# A helical minibinder against the terminase small subunit

## The two helices and their binding site

The starting design was a 64-residue minibinder that laid two helices against two helices of the terminase small subunit and the loop joining them. All structures and binding outcomes described here came from computation, and none was measured.

Target sequence: MNLADIVGGQVVIHPDMLAIPPFKKLWDSFKDKDLATKYLWYIVLKNKYDSPYVETMERDLIEPTLKKELFGNENYELPEIVTQAEDSWKSRTYSLLEYMLDGLLLKLEGAAKYYHLSKDDEMDLDSIKKLTDGAKNMAGVIESIVKLKSQVRAEEIKNSKVRGGGEMNPFELPKKKL

Starting binder sequence: SMLLRVLKLFKEFTTFILAQLKRKRDAAPNGSLTPQELKEVLEDIGAIQRIIAQTEEYRAAEEQ

Binder helix 1 set Val6, Leu9, Phe10, Phe13 and Phe16 along a hydrophobic strip that included target Leu105, Leu108, Tyr115, Leu131 and Ile142. Further along, binder Gln20, Arg23 and Lys24 hydrogen-bonded to the backbone of the target loop. Helix 2 added salt bridges to target Lys129 and Lys136. Each new design was made by mutating the best binder so far, termed the parent, and was compared with it.

## The hydrophobic strip and the target loop

The first design, p.Leu9Tyr + p.Glu40Asp, altered a leucine lying against target Leu108 and Glu109 and a glutamate paired with target Lys129. Introducing these mutations was predicted to leave binding intact, and the parent was kept. Tyr9 additionally reached target Leu105 and Ala112, whereas the shorter Asp40 lost the salt bridge. The two effects may have been small, or may have cancelled.

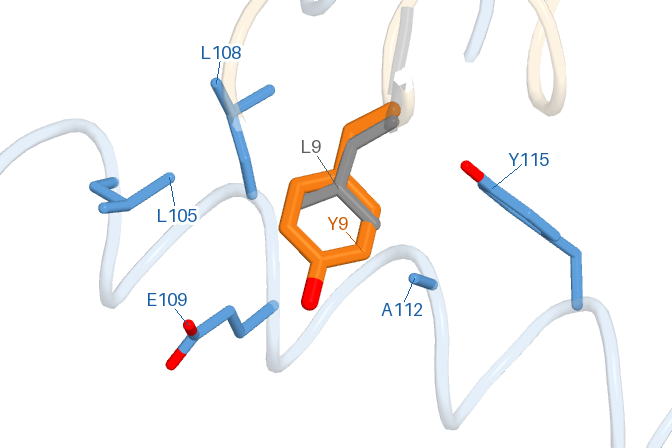
Close-up of p.Leu9Tyr, with the old side chain in gray, the new one in orange, and target Leu105, Leu108, Glu109, Ala112 and Tyr115 in blue. In every panel, a dashed line is a polar contact in that particular model; the discussion ignores those that don't recur across predictions.

The mutation p.Leu21Pro replaced a helix 1 residue that rested on target Ile128. With it in place, modelled engagement of the target was worse than for the parent, and it was discarded. The binder could no longer be placed reliably, probably because proline, lacking a backbone amide hydrogen, disturbed the helix.

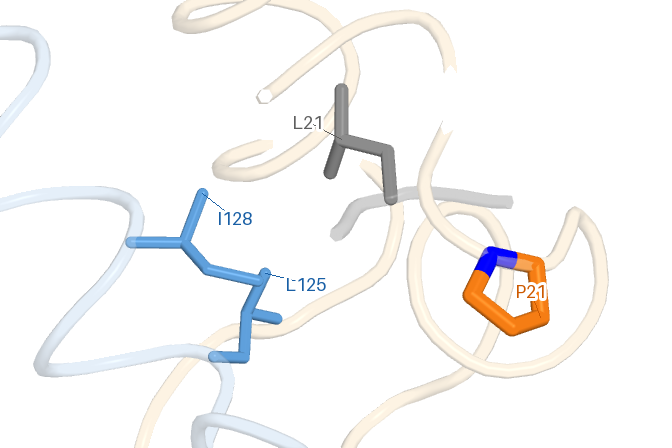
The p.Leu21Pro variant overlaid on the parent's pose, beside target Leu125 and Ile128.

In p.Gln20Leu + p.Leu33Ser, the original glutamine had bonded to the backbone of target Asp121 and Met123, and the leucine, in the binder's loop, had touched target Leu125. Predicted recognition was intact, and the parent stood. Leu20 lay against target Ile128 without those hydrogen bonds, and Ser33 made no lasting contact. New packing elsewhere, on target Thr132 and Val146, may have compensated.

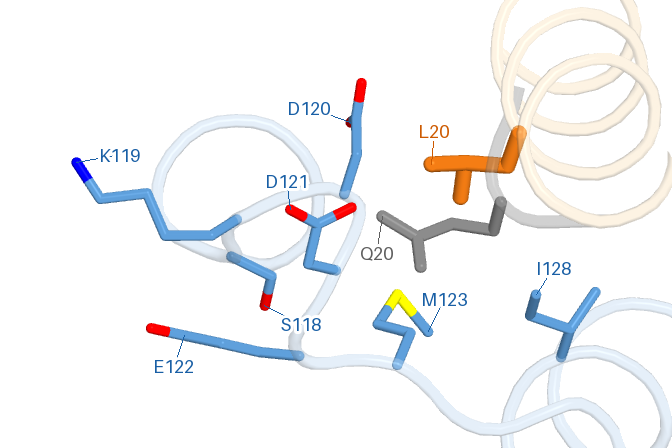
The p.Gln20Leu site, with target Ser118 to Met123 and Ile128.

The design p.Glu37Leu + p.Gln64Met changed a helix 2 glutamate adjoining target Leu125, together with the unengaged C-terminal residue. It was expected to bind about as tightly as the parent and was not adopted. Leu37 spread over target Leu125, Asp126 and Lys129, a partly charged patch that presumably offered a hydrophobic side chain little benefit. Met64 remained free.

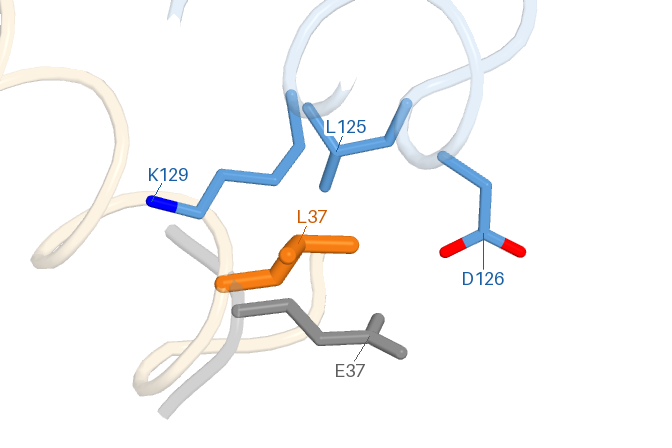
The p.Glu37Leu site, with target Leu125, Asp126 and Lys129.

Late in helix 2, p.Glu57Ile replaced a residue with no stable partner on the target. Introducing it left computed binding essentially unchanged, so the parent was retained. The isoleucine likewise found no partner, consistent with a peripheral position.

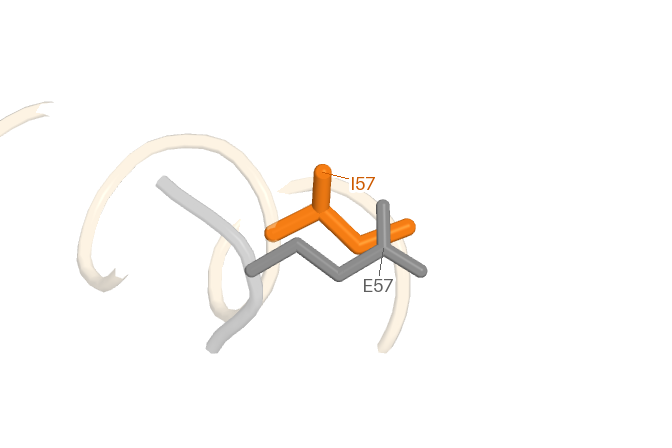
The p.Glu57Ile site, with no target residue near enough to draw.

The design p.Arg5Lys + p.Gln20Arg altered both ends of helix 1. Arg5 had lain on target Leu105 and paired with target Glu109, while Gln20 had held the target loop. With both mutations in place, predicted engagement was worse, and they were dropped. No dependable binding geometry emerged. Lysine may have served the salt bridge less well, or arginine may have fitted the loop poorly, but their effects could not be separated.

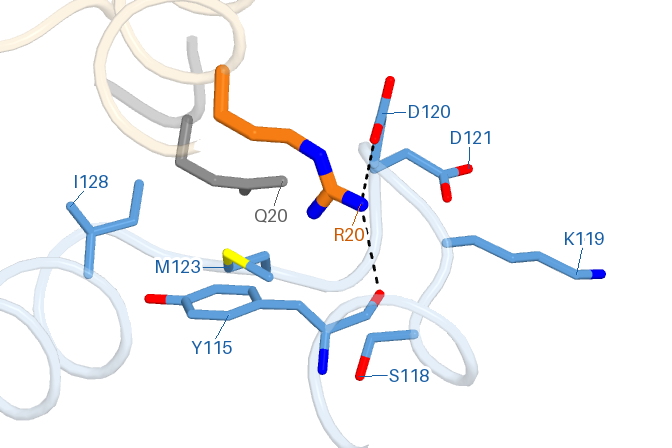
The p.Gln20Arg site, with target residues including Tyr115, Lys119, Asp121 and Met123.

The mutation p.Arg23Trp removed an arginine that donated a hydrogen bond to the backbone of target Lys119. Modelled recognition was preserved, and the parent stayed. The indole lay across target Asp120, Asp121 and Glu122, apparently exchanging a polar bond for packing of similar value.

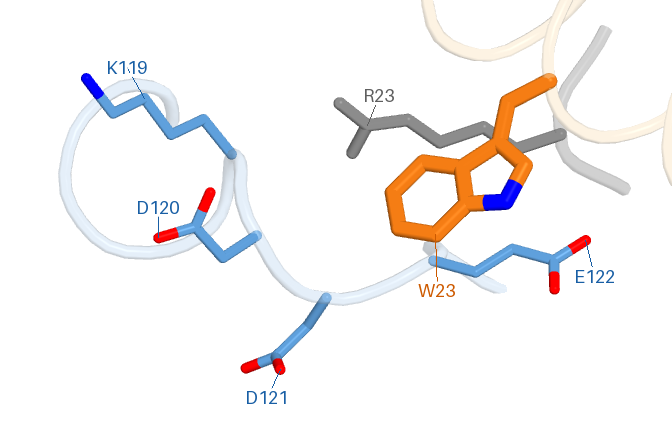
The p.Arg23Trp site, with target Lys119 to Glu122.

## Helix 2 and the contact face of helix 1

The mutation p.Glu56Asp shortened a helix 2 side chain that had no persistent contact with the target. This variant was expected to bind more tightly, and it became the parent. Asp56 was also unengaged, but binder Val6 and Phe13 gained contacts with target Leu104 and Met138, respectively, and target Lys129 switched its salt bridge from binder Glu40 to Glu37. This suggested a reseating of the binder, although the contacts did not reveal its cause.

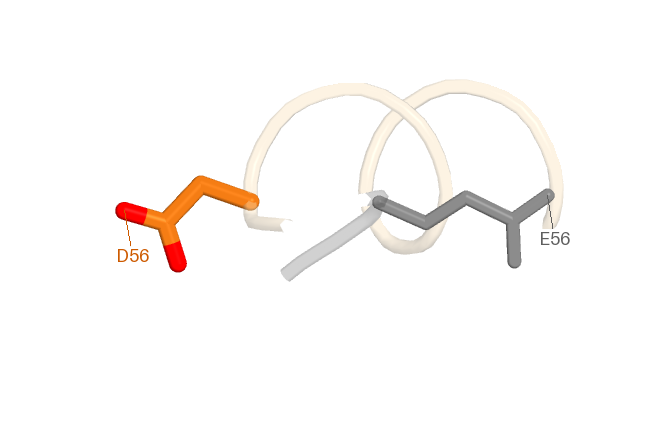
The p.Glu56Asp site, with the previous binder overlaid on the new pose and no target residue near enough to draw.

The design p.Phe10Arg + p.Glu57Ile replaced a ring nestled among target Leu108, Ala135, Met138, Ala139 and Ile142, and a glutamate that now paired with target Lys149. Introducing both was predicted to leave binding about the same, and neither was carried forward. Arg10 retained contact with target Ala139 and Ile142, perhaps through its aliphatic stem, while Ile57 had no partner. Added packing on target Ile128 and Thr132 may have offset the losses.

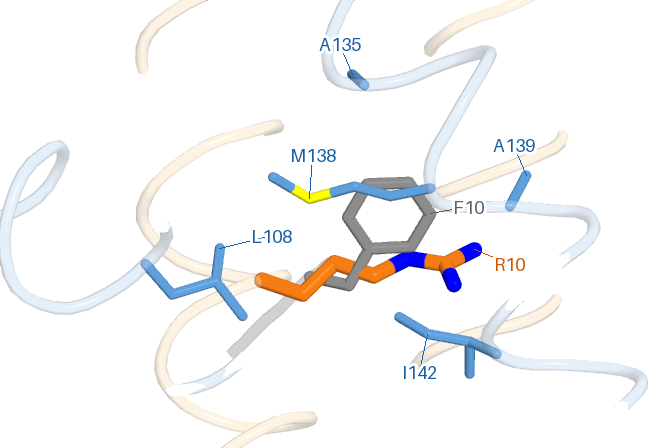
The p.Phe10Arg site, with target Leu108, Ala135, Met138, Ala139 and Ile142.

The mutation p.Gln20Ile removed the glutamine that, in this parent, bonded to the backbone of target Met123 and lay against that residue and target Ile128. With it in place, computed engagement was far worse, and it was rejected. The complex could not be modelled with confidence. Lost hydrogen bonding alone seemed an insufficient explanation, since leucine had been tolerated, albeit in a different background. Isoleucine's β-branch may have suited the helix or the adjacent target loop poorly.

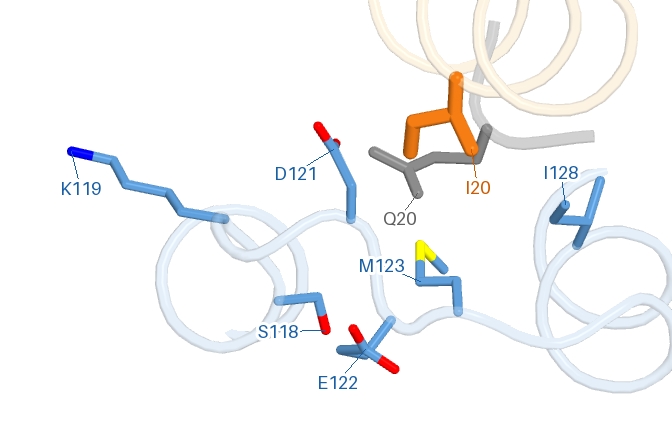
The p.Gln20Ile site, with target residues including Asp121, Met123 and Ile128.

In p.Ala27Lys + p.Ile51Gln, the alanine on helix 1 had only grazed target Glu122, and the isoleucine on helix 2 had leaned on target Glu143. Predicted recognition was better, making this design the parent. Gln51 hydrogen-bonded to the backbone of target Ala139, while Lys27 still only brushed target Glu122. The new bond or attraction between lysine and the acidic loop could have helped, but neither mutation was tested alone.

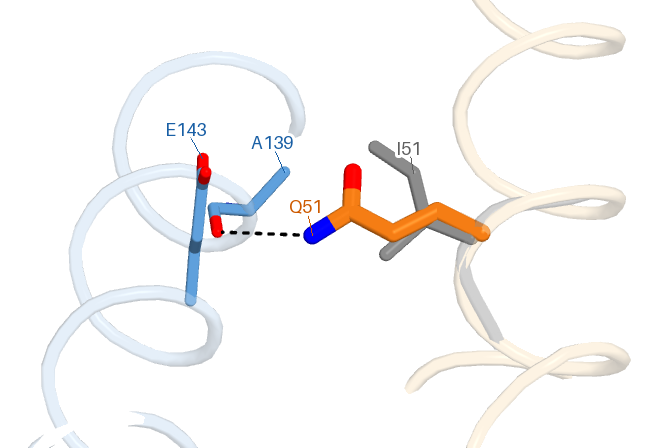
The p.Ile51Gln site, with target Ala139 and Glu143 and the previous binder overlaid on the new pose.

Midway along helix 1, p.Thr14Asn changed a residue in marginal contact with target Ala135. The variant was expected to bind more weakly than the parent and was set aside. Asn14 made the same glancing contact, so the interface offered no explanation.

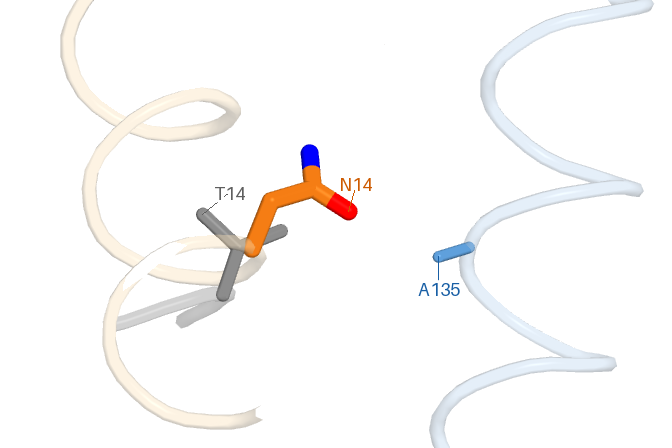
The p.Thr14Asn site, with target Ala135.

The design p.Val6Leu + p.Glu37Trp enlarged a valine touching target Leu105 and Ile142, and a glutamate that touched target Leu125 and paired with target Lys129. Introducing these mutations lowered predicted binding, and the parent was kept. Leu6 additionally reached target Leu104 and Leu108, but Trp37 could not preserve the salt bridge, and binder Gln51 lost its hydrogen bond. Crowding or the loss of polar interactions may have outweighed the extra packing, with neither mutation individually implicated.

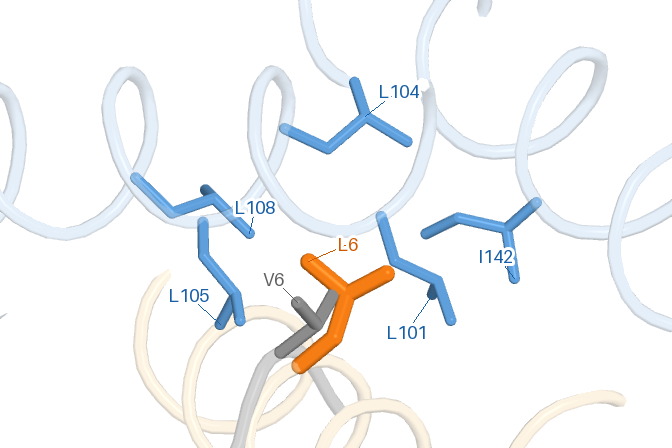
The p.Val6Leu site, with target Leu101, Leu104, Leu105, Leu108 and Ile142.

## The binder loop and the start of helix 2

The mutation p.Leu33Trp enlarged the binder loop residue resting on target Leu125. With it in place, the target was engaged about as well in the model, and the parent was unchanged. Trp33 met the same partner. Given the earlier tolerance of serine, this position appeared to contribute little.

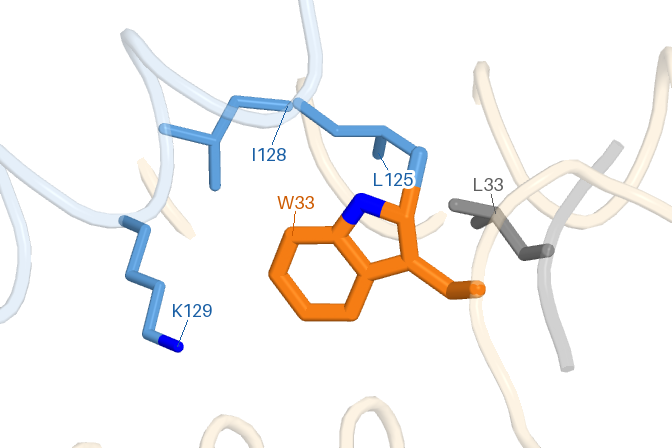
The p.Leu33Trp site, with target Leu125, Ile128 and Lys129.

On helix 2, p.Leu42Lys replaced a leucine that had no sustained contact with the target. Predicted recognition was far better, and the mutation was retained. Lys42 also stayed clear of the target. Binder Val6 gained target Leu101 and Leu104, and binder Phe13 gained target Ala111, while binder Ser1 and Leu9 released target Glu55 and Glu109, respectively. A charge facing solvent may have favored a better seating of the helices, but direct contacts did not account for so large a gain.

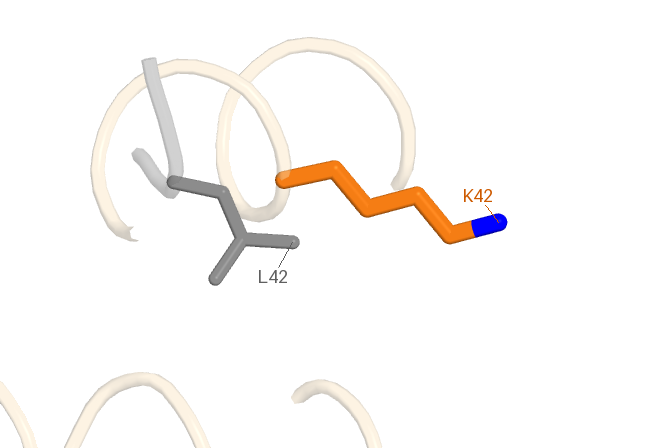
The p.Leu42Lys site, with the previous binder overlaid on the new pose and no target residue near enough to draw.

## The interface as a whole

The best design carried p.Ala27Lys + p.Leu42Lys + p.Ile51Gln + p.Glu56Asp. It was predicted to bind far better than the starting design, and its interface was modelled with confidence. In this complex, binder Lys27 formed a salt bridge with target Glu122, and binder Gln51 touched target Ala139 without the earlier hydrogen bond.

Final binder sequence: SMLLRVLKLFKEFTTFILAQLKRKRDKAPNGSLTPQELKEVKEDIGAIQRQIAQTDEYRAAEEQ

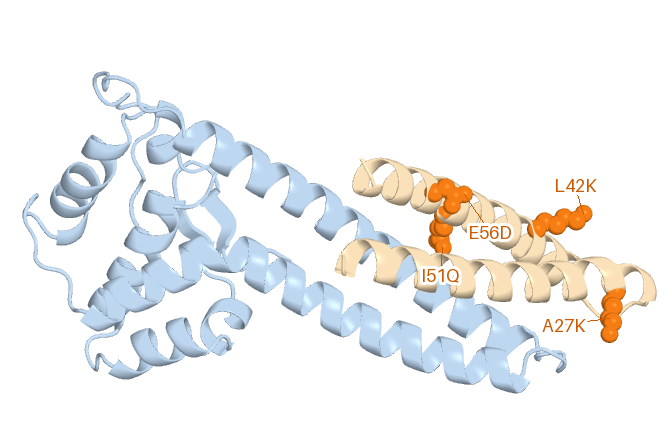
The final complex, with the target in pale blue, the binder in pale orange and the side chains that differ from the start as orange spheres.

The predictions favored a hydrophobic face on helix 1, with aliphatic side chains at positions 2, 6, 9, 17 and 21 and aromatic ones at 10, 13 and 16, although position 10 accepted arginine in a double mutant. At the target loop, the favored design used Gln20, Arg23 and Lys24 as hydrogen-bond donors, and Lys24 and Lys27 as partners for target Glu122. Complementary charges flanked the strip, with binder Arg5, Glu40, Asp44 and Glu62 meeting target Glu109, Lys129, Lys136 and Lys149, respectively. Positions outside the contact surface also mattered, since binder Lys42 and Asp56 gave the only gains traceable to single mutations.

The predictions disfavored proline at binder position 21, isoleucine at 20 and asparagine at 14, as well as the combinations p.Arg5Lys + p.Gln20Arg and p.Val6Leu + p.Glu37Trp. Bulk alone was not rewarded, as no design that introduced tyrosine or tryptophan improved predicted binding.